User: A phenylalanine sits on a helix between acidic and basic residues, in a site on a putative bacterial PIN-family toxin from a toxin-antitoxin system. What does a nanobody need to bind there?

The target is: MIRAVLDTNIWVSAMLTPDKPPAKILEIALTGRMRLIISPGIIAEIGRVLQYPKVKKALKNHRITFQEVDDVIFKLLKVALITPGKTLAEGVSNDPADDMIIACALEGRADFIISGDHHLTDLGYYQGIKIVDPATFWTLMTRLDEA

The starting nanobody is: QVQLVESGGGLVQAGGSLRLSCAASGNISYFNLVGWYRQTPGSQRELVATIAAIEGNYAGNTNYVDSVKGRFTISGDNAKNTVYLQMSSLKPEDTAVYYCNLNVVSRLRYPYNDYWGQGTQVTVSS

Expert: That residue is target F74, initially touched by binder I54, E55 and R107. Nearby, CDR1 meets a patch formed by target P40, I82, T83 and P84, while CDR3 lies along the helices. All structures and binding effects here are computed, and none is measured. Numbering runs sequentially along each chain, without an antibody scheme. Each step mutates the template, the best design so far.

User: Does L to E at position 33 give a tighter or a looser binder?

Expert: Far looser, by prediction. Binder L33, in CDR1, rests on target P40, I82, T83 and P84, whereas the glutamate variant has no reliable pose. Burying a charge in this largely nonpolar patch is probably costly.

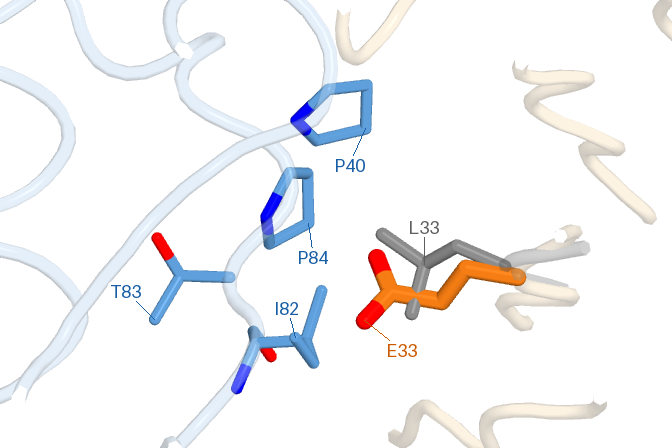
L to E at position 33, overlaid on the template's pose, with the old side chain gray, the new one orange and target P40, I82, T83 and P84 blue. Only one of the repeated predictions is pictured each time, with dashes for its possible hydrogen bonds; the text goes by what most predictions agree on, which may be fewer bonds.

User: Does L to R at position 33 make a poorer binder?

Expert: Yes, a far poorer one is predicted. Leucine's packing again gives way to an uncertain placement, suggesting that neither charge suits the patch. L33 stays.

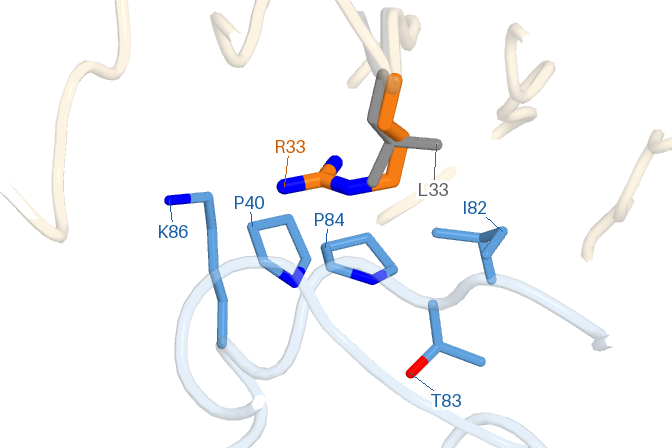
L to R at position 33, overlaid on the template's pose, with target P40, I82, T83, P84 and K86.

User: How does T to K at position 50 stack up against the template?

Expert: Roughly level in predicted binding, so it is not kept. This CDR2 residue trades contact with target P84 for a hydrogen bond to the I82 backbone, perhaps an even exchange.

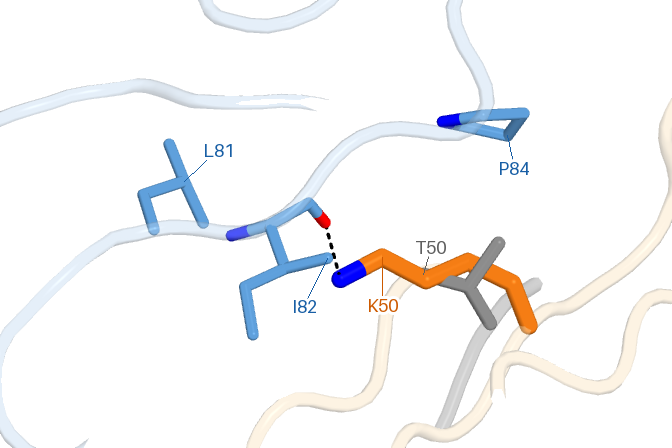
T to K at position 50, with target L81, I82 and P84.

User: Does V to Q at position 105 compromise binding?

Expert: No, it is predicted to match the template, which stands. In CDR3, valine touches target P40 and I43. Glutamine keeps only I43, but binder F31 picks up P40, which may compensate.

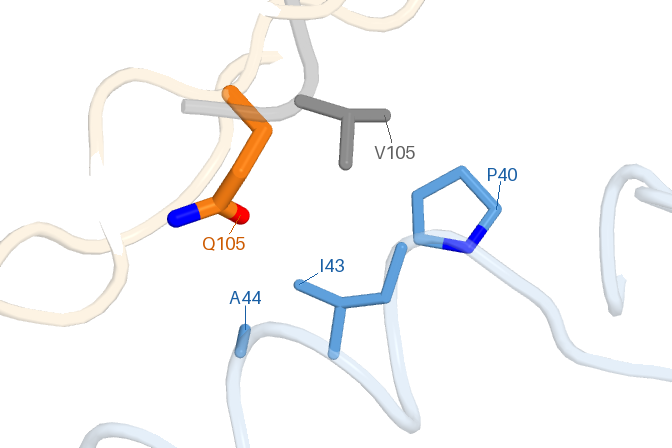
V to Q at position 105, with target P40, I43 and A44.

User: In what direction, if any, does Y to R at position 30 move binding?

Expert: Upward, by prediction, and R30 joins the template. Neither residue holds a steady target contact at this CDR1 position, and binder N63 loses target L81, so the contacts do not explain the gain.

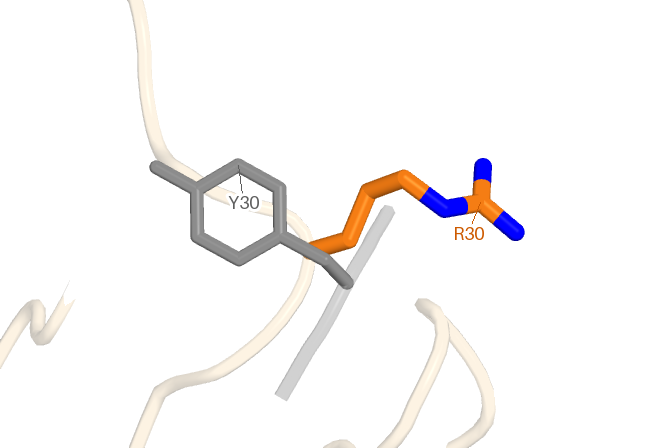
Y to R at position 30, with no target residue close enough to draw.

User: Is binding tighter or looser with R to G at position 107?

Expert: Neither; computed affinity is about the same, and R107 stays. Glycine gives up salt bridges to target D70 and D71 and packing against F74. Binder R30 takes up D70 and F74, possibly covering the loss.

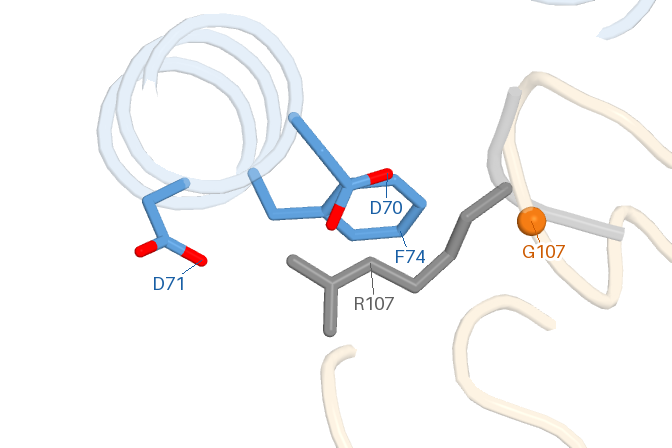
R to G at position 107, with target D70, D71 and F74.

User: Is the variant with F to L at position 31 a poorer binder?

Expert: No, it is predicted to bind better and becomes the template. Phenylalanine touches target I43, L77 and I82, and leucine only I82. Meanwhile, binder R30 forms a salt bridge with target D71 and lies against F74, which binder I54 and E55 release. The smaller side chain may let CDR1 settle more favorably.

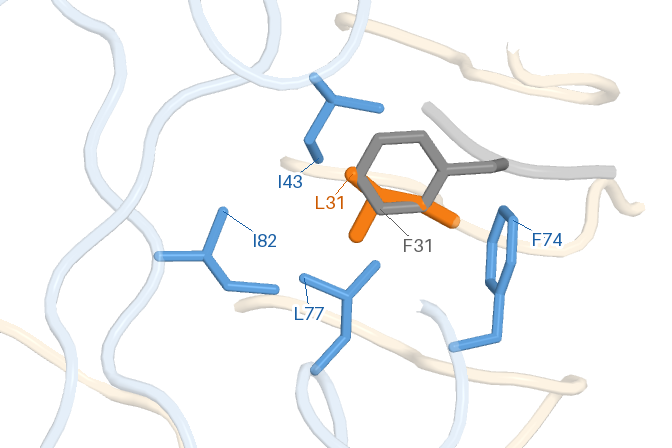
F to L at position 31, with target I43, F74, L77 and I82.

User: How does L to W at position 33 compare with the template?

Expert: Far behind it in predicted binding. Leucine fits against target P40, I82 and P84, but tryptophan yields no dependable pose. Its rings are probably too bulky, despite being hydrophobic.

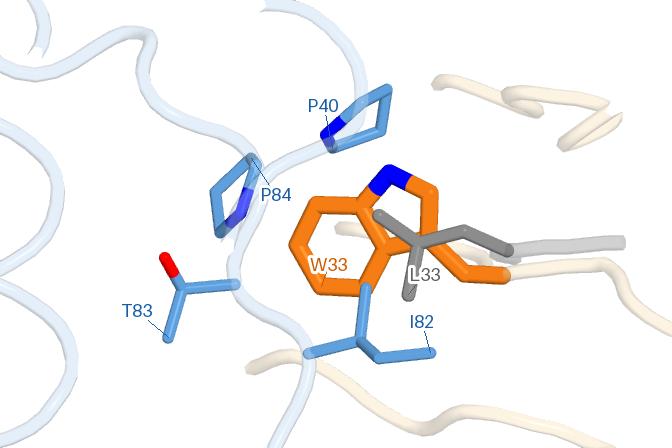
L to W at position 33, with target P40, I82, T83 and P84.

User: Does I to L at position 54 weaken binding?

Expert: No, modelled binding is comparable, and the template stands. Leucine keeps isoleucine's contacts with target L77 and K78 but drops I82, a contact that seems dispensable for this CDR2 residue.

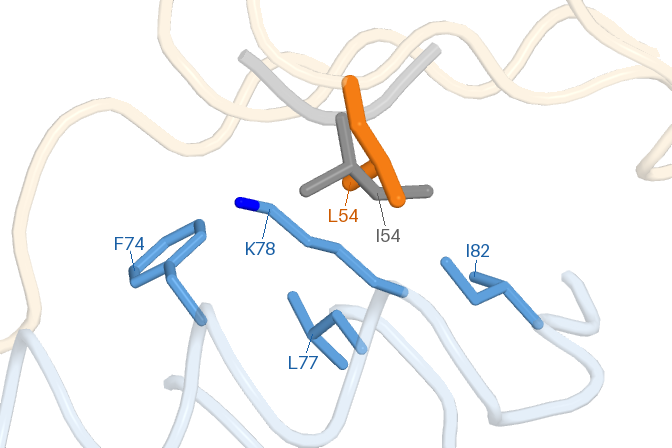
I to L at position 54, with target F74, L77, K78 and I82.

User: Which way, if any, does L to V at position 31 move binding?

Expert: Downward, in the prediction. The side chain shifts from target I82 to F74, and binder R30 loses its salt bridge with target D71, although binder R107 gains one. Valine, shorter and branched near the backbone, may position CDR1 less well.

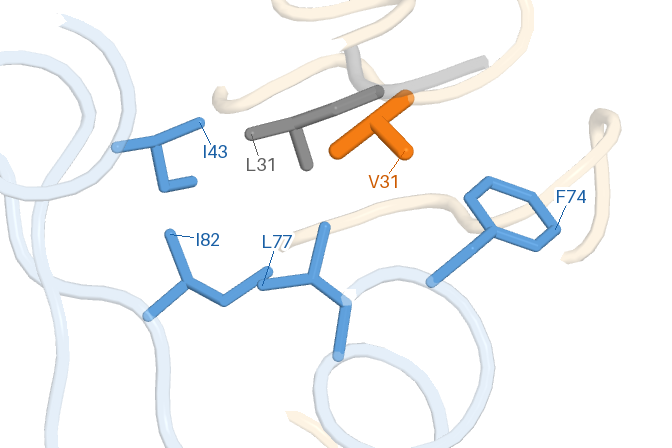
L to V at position 31, with target I43, F74, L77 and I82.

User: Does I to M at position 54 tighten or loosen binding?

Expert: Neither; expected affinity matches the template, so I54 remains. Methionine also holds target L77 and K78 without I82, suggesting room for various aliphatic shapes.

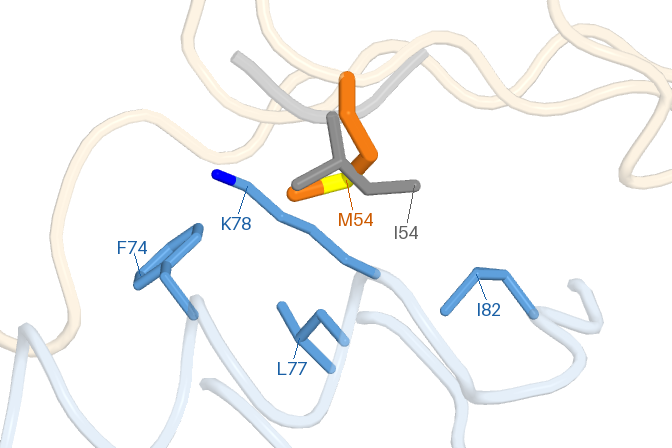
I to M at position 54, with target F74, L77, K78 and I82.

User: Does Y to F at position 110 give a poorer binder?

Expert: No, an equivalent one is predicted, and it is not adopted. Neither ring contacts the target consistently, so the hydroxyl probably matters little.

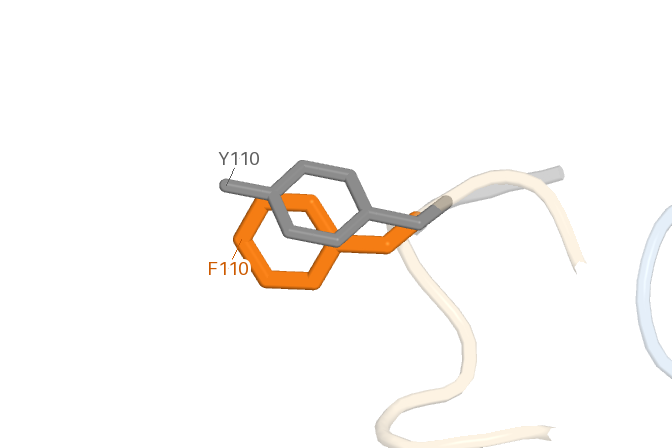
Y to F at position 110, with no target residue close enough to draw.

User: Where does L to P at position 31 stand against the template?

Expert: Behind it in computed binding. Leucine's contact with target I82 disappears, proline only grazes F74, and binder R30 lets go of target D71 and F74. Proline's short, rigid ring may reshape the loop unfavorably.

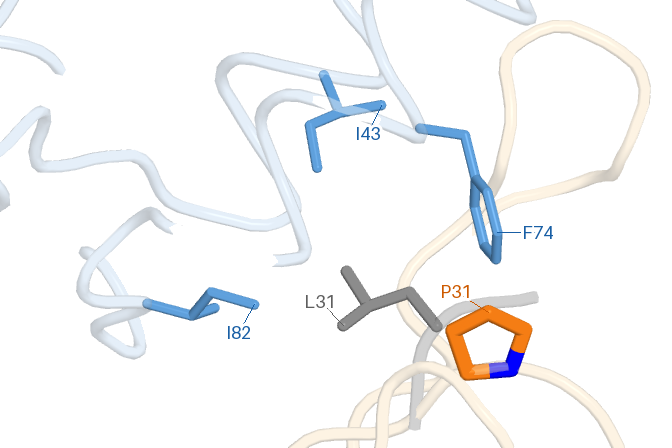
L to P at position 31, with target I43, F74 and I82.

User: Does R to Y at position 109 compromise binding?

Expert: No, predicted binding holds level, and the template is unchanged. Binder R109 leans on target Q51, which tyrosine merely brushes. New contacts from binder L108 to target G47 and L50 may offset that.

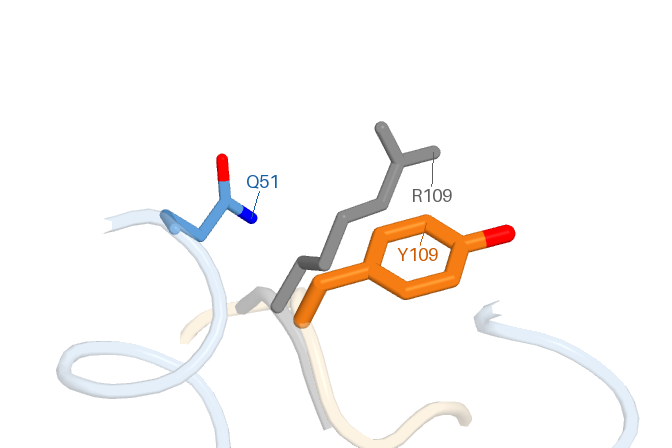
R to Y at position 109, with target Q51.

User: In what direction, if any, does L to V at position 108 shift binding?

Expert: Upward, as modelled, and V108 is carried forward. Leucine touches target V69, D70 and I73. Valine leaves V69, adds I43 and I46, and makes a backbone hydrogen bond to D70, while binder L31 gains target L77. A compact side chain may seat CDR3 better between the helices.

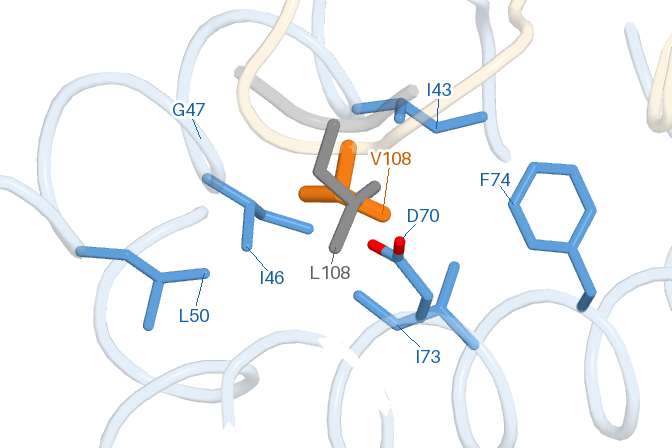
L to V at position 108, with target residues including I43, I46, D70 and I73.

User: Is the variant with L to S at position 33 a tighter or a looser binder?

Expert: Far looser, by prediction. Serine scarcely reaches target P40, I82 and P84, where leucine sits snugly. Binder R30 and L31 lose contacts too, although binder Y37 gains hydrogen bonds to target K86 and E107. Serine is probably too small and polar for the patch.

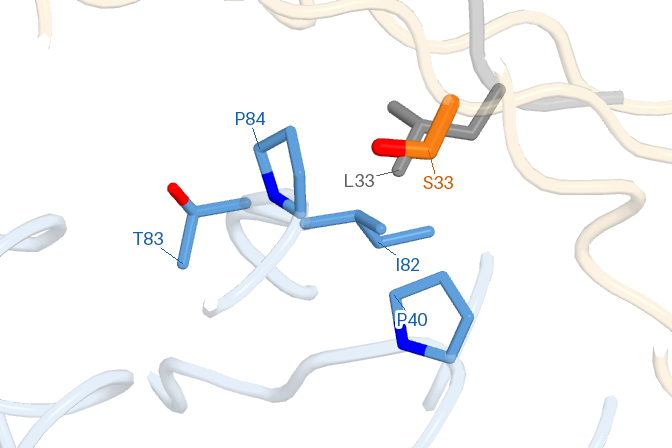
L to S at position 33, with target P40, I82, T83 and P84.

User: Which design comes out best overall?

Expert: The one combining Y to R at position 30, F to L at position 31 and L to V at position 108. It is predicted to bind far better than the start, with a confidently modelled interface.

Its sequence is: QVQLVESGGGLVQAGGSLRLSCAASGNISRLNLVGWYRQTPGSQRELVATIAAIEGNYAGNTNYVDSVKGRFTISGDNAKNTVYLQMSSLKPEDTAVYYCNLNVVSRVRYPYNDYWGQGTQVTVSS

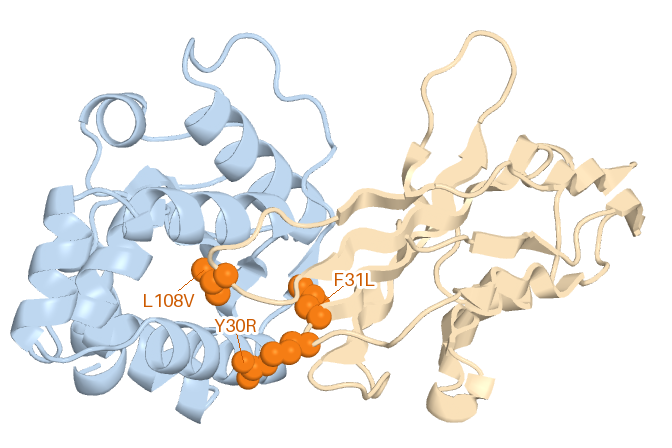
The final complex, with the target pale blue, the binder pale orange and the side chains that differ from the start as orange spheres.

User: What does this target want from a binder?

Expert: The predictions favor well-sized aliphatic side chains: leucine at binder position 33 against target P40, I82 and P84, leucine at 31 near target L77, and valine at 108 among target I43, I46 and I73. They also favor arginine at 30, which ends up pairing with target D71 and resting on F74. Binder D66 and D114 form salt bridges with target R109 and K86 respectively, though no step tests their worth.

Binder positions 50, 54, 105, 107, 109 and 110 tolerate the mutations tried, without predicted gain. The changes to avoid are valine, proline or a return to phenylalanine at 31 and, above all, a charged, bulky or small polar residue at 33.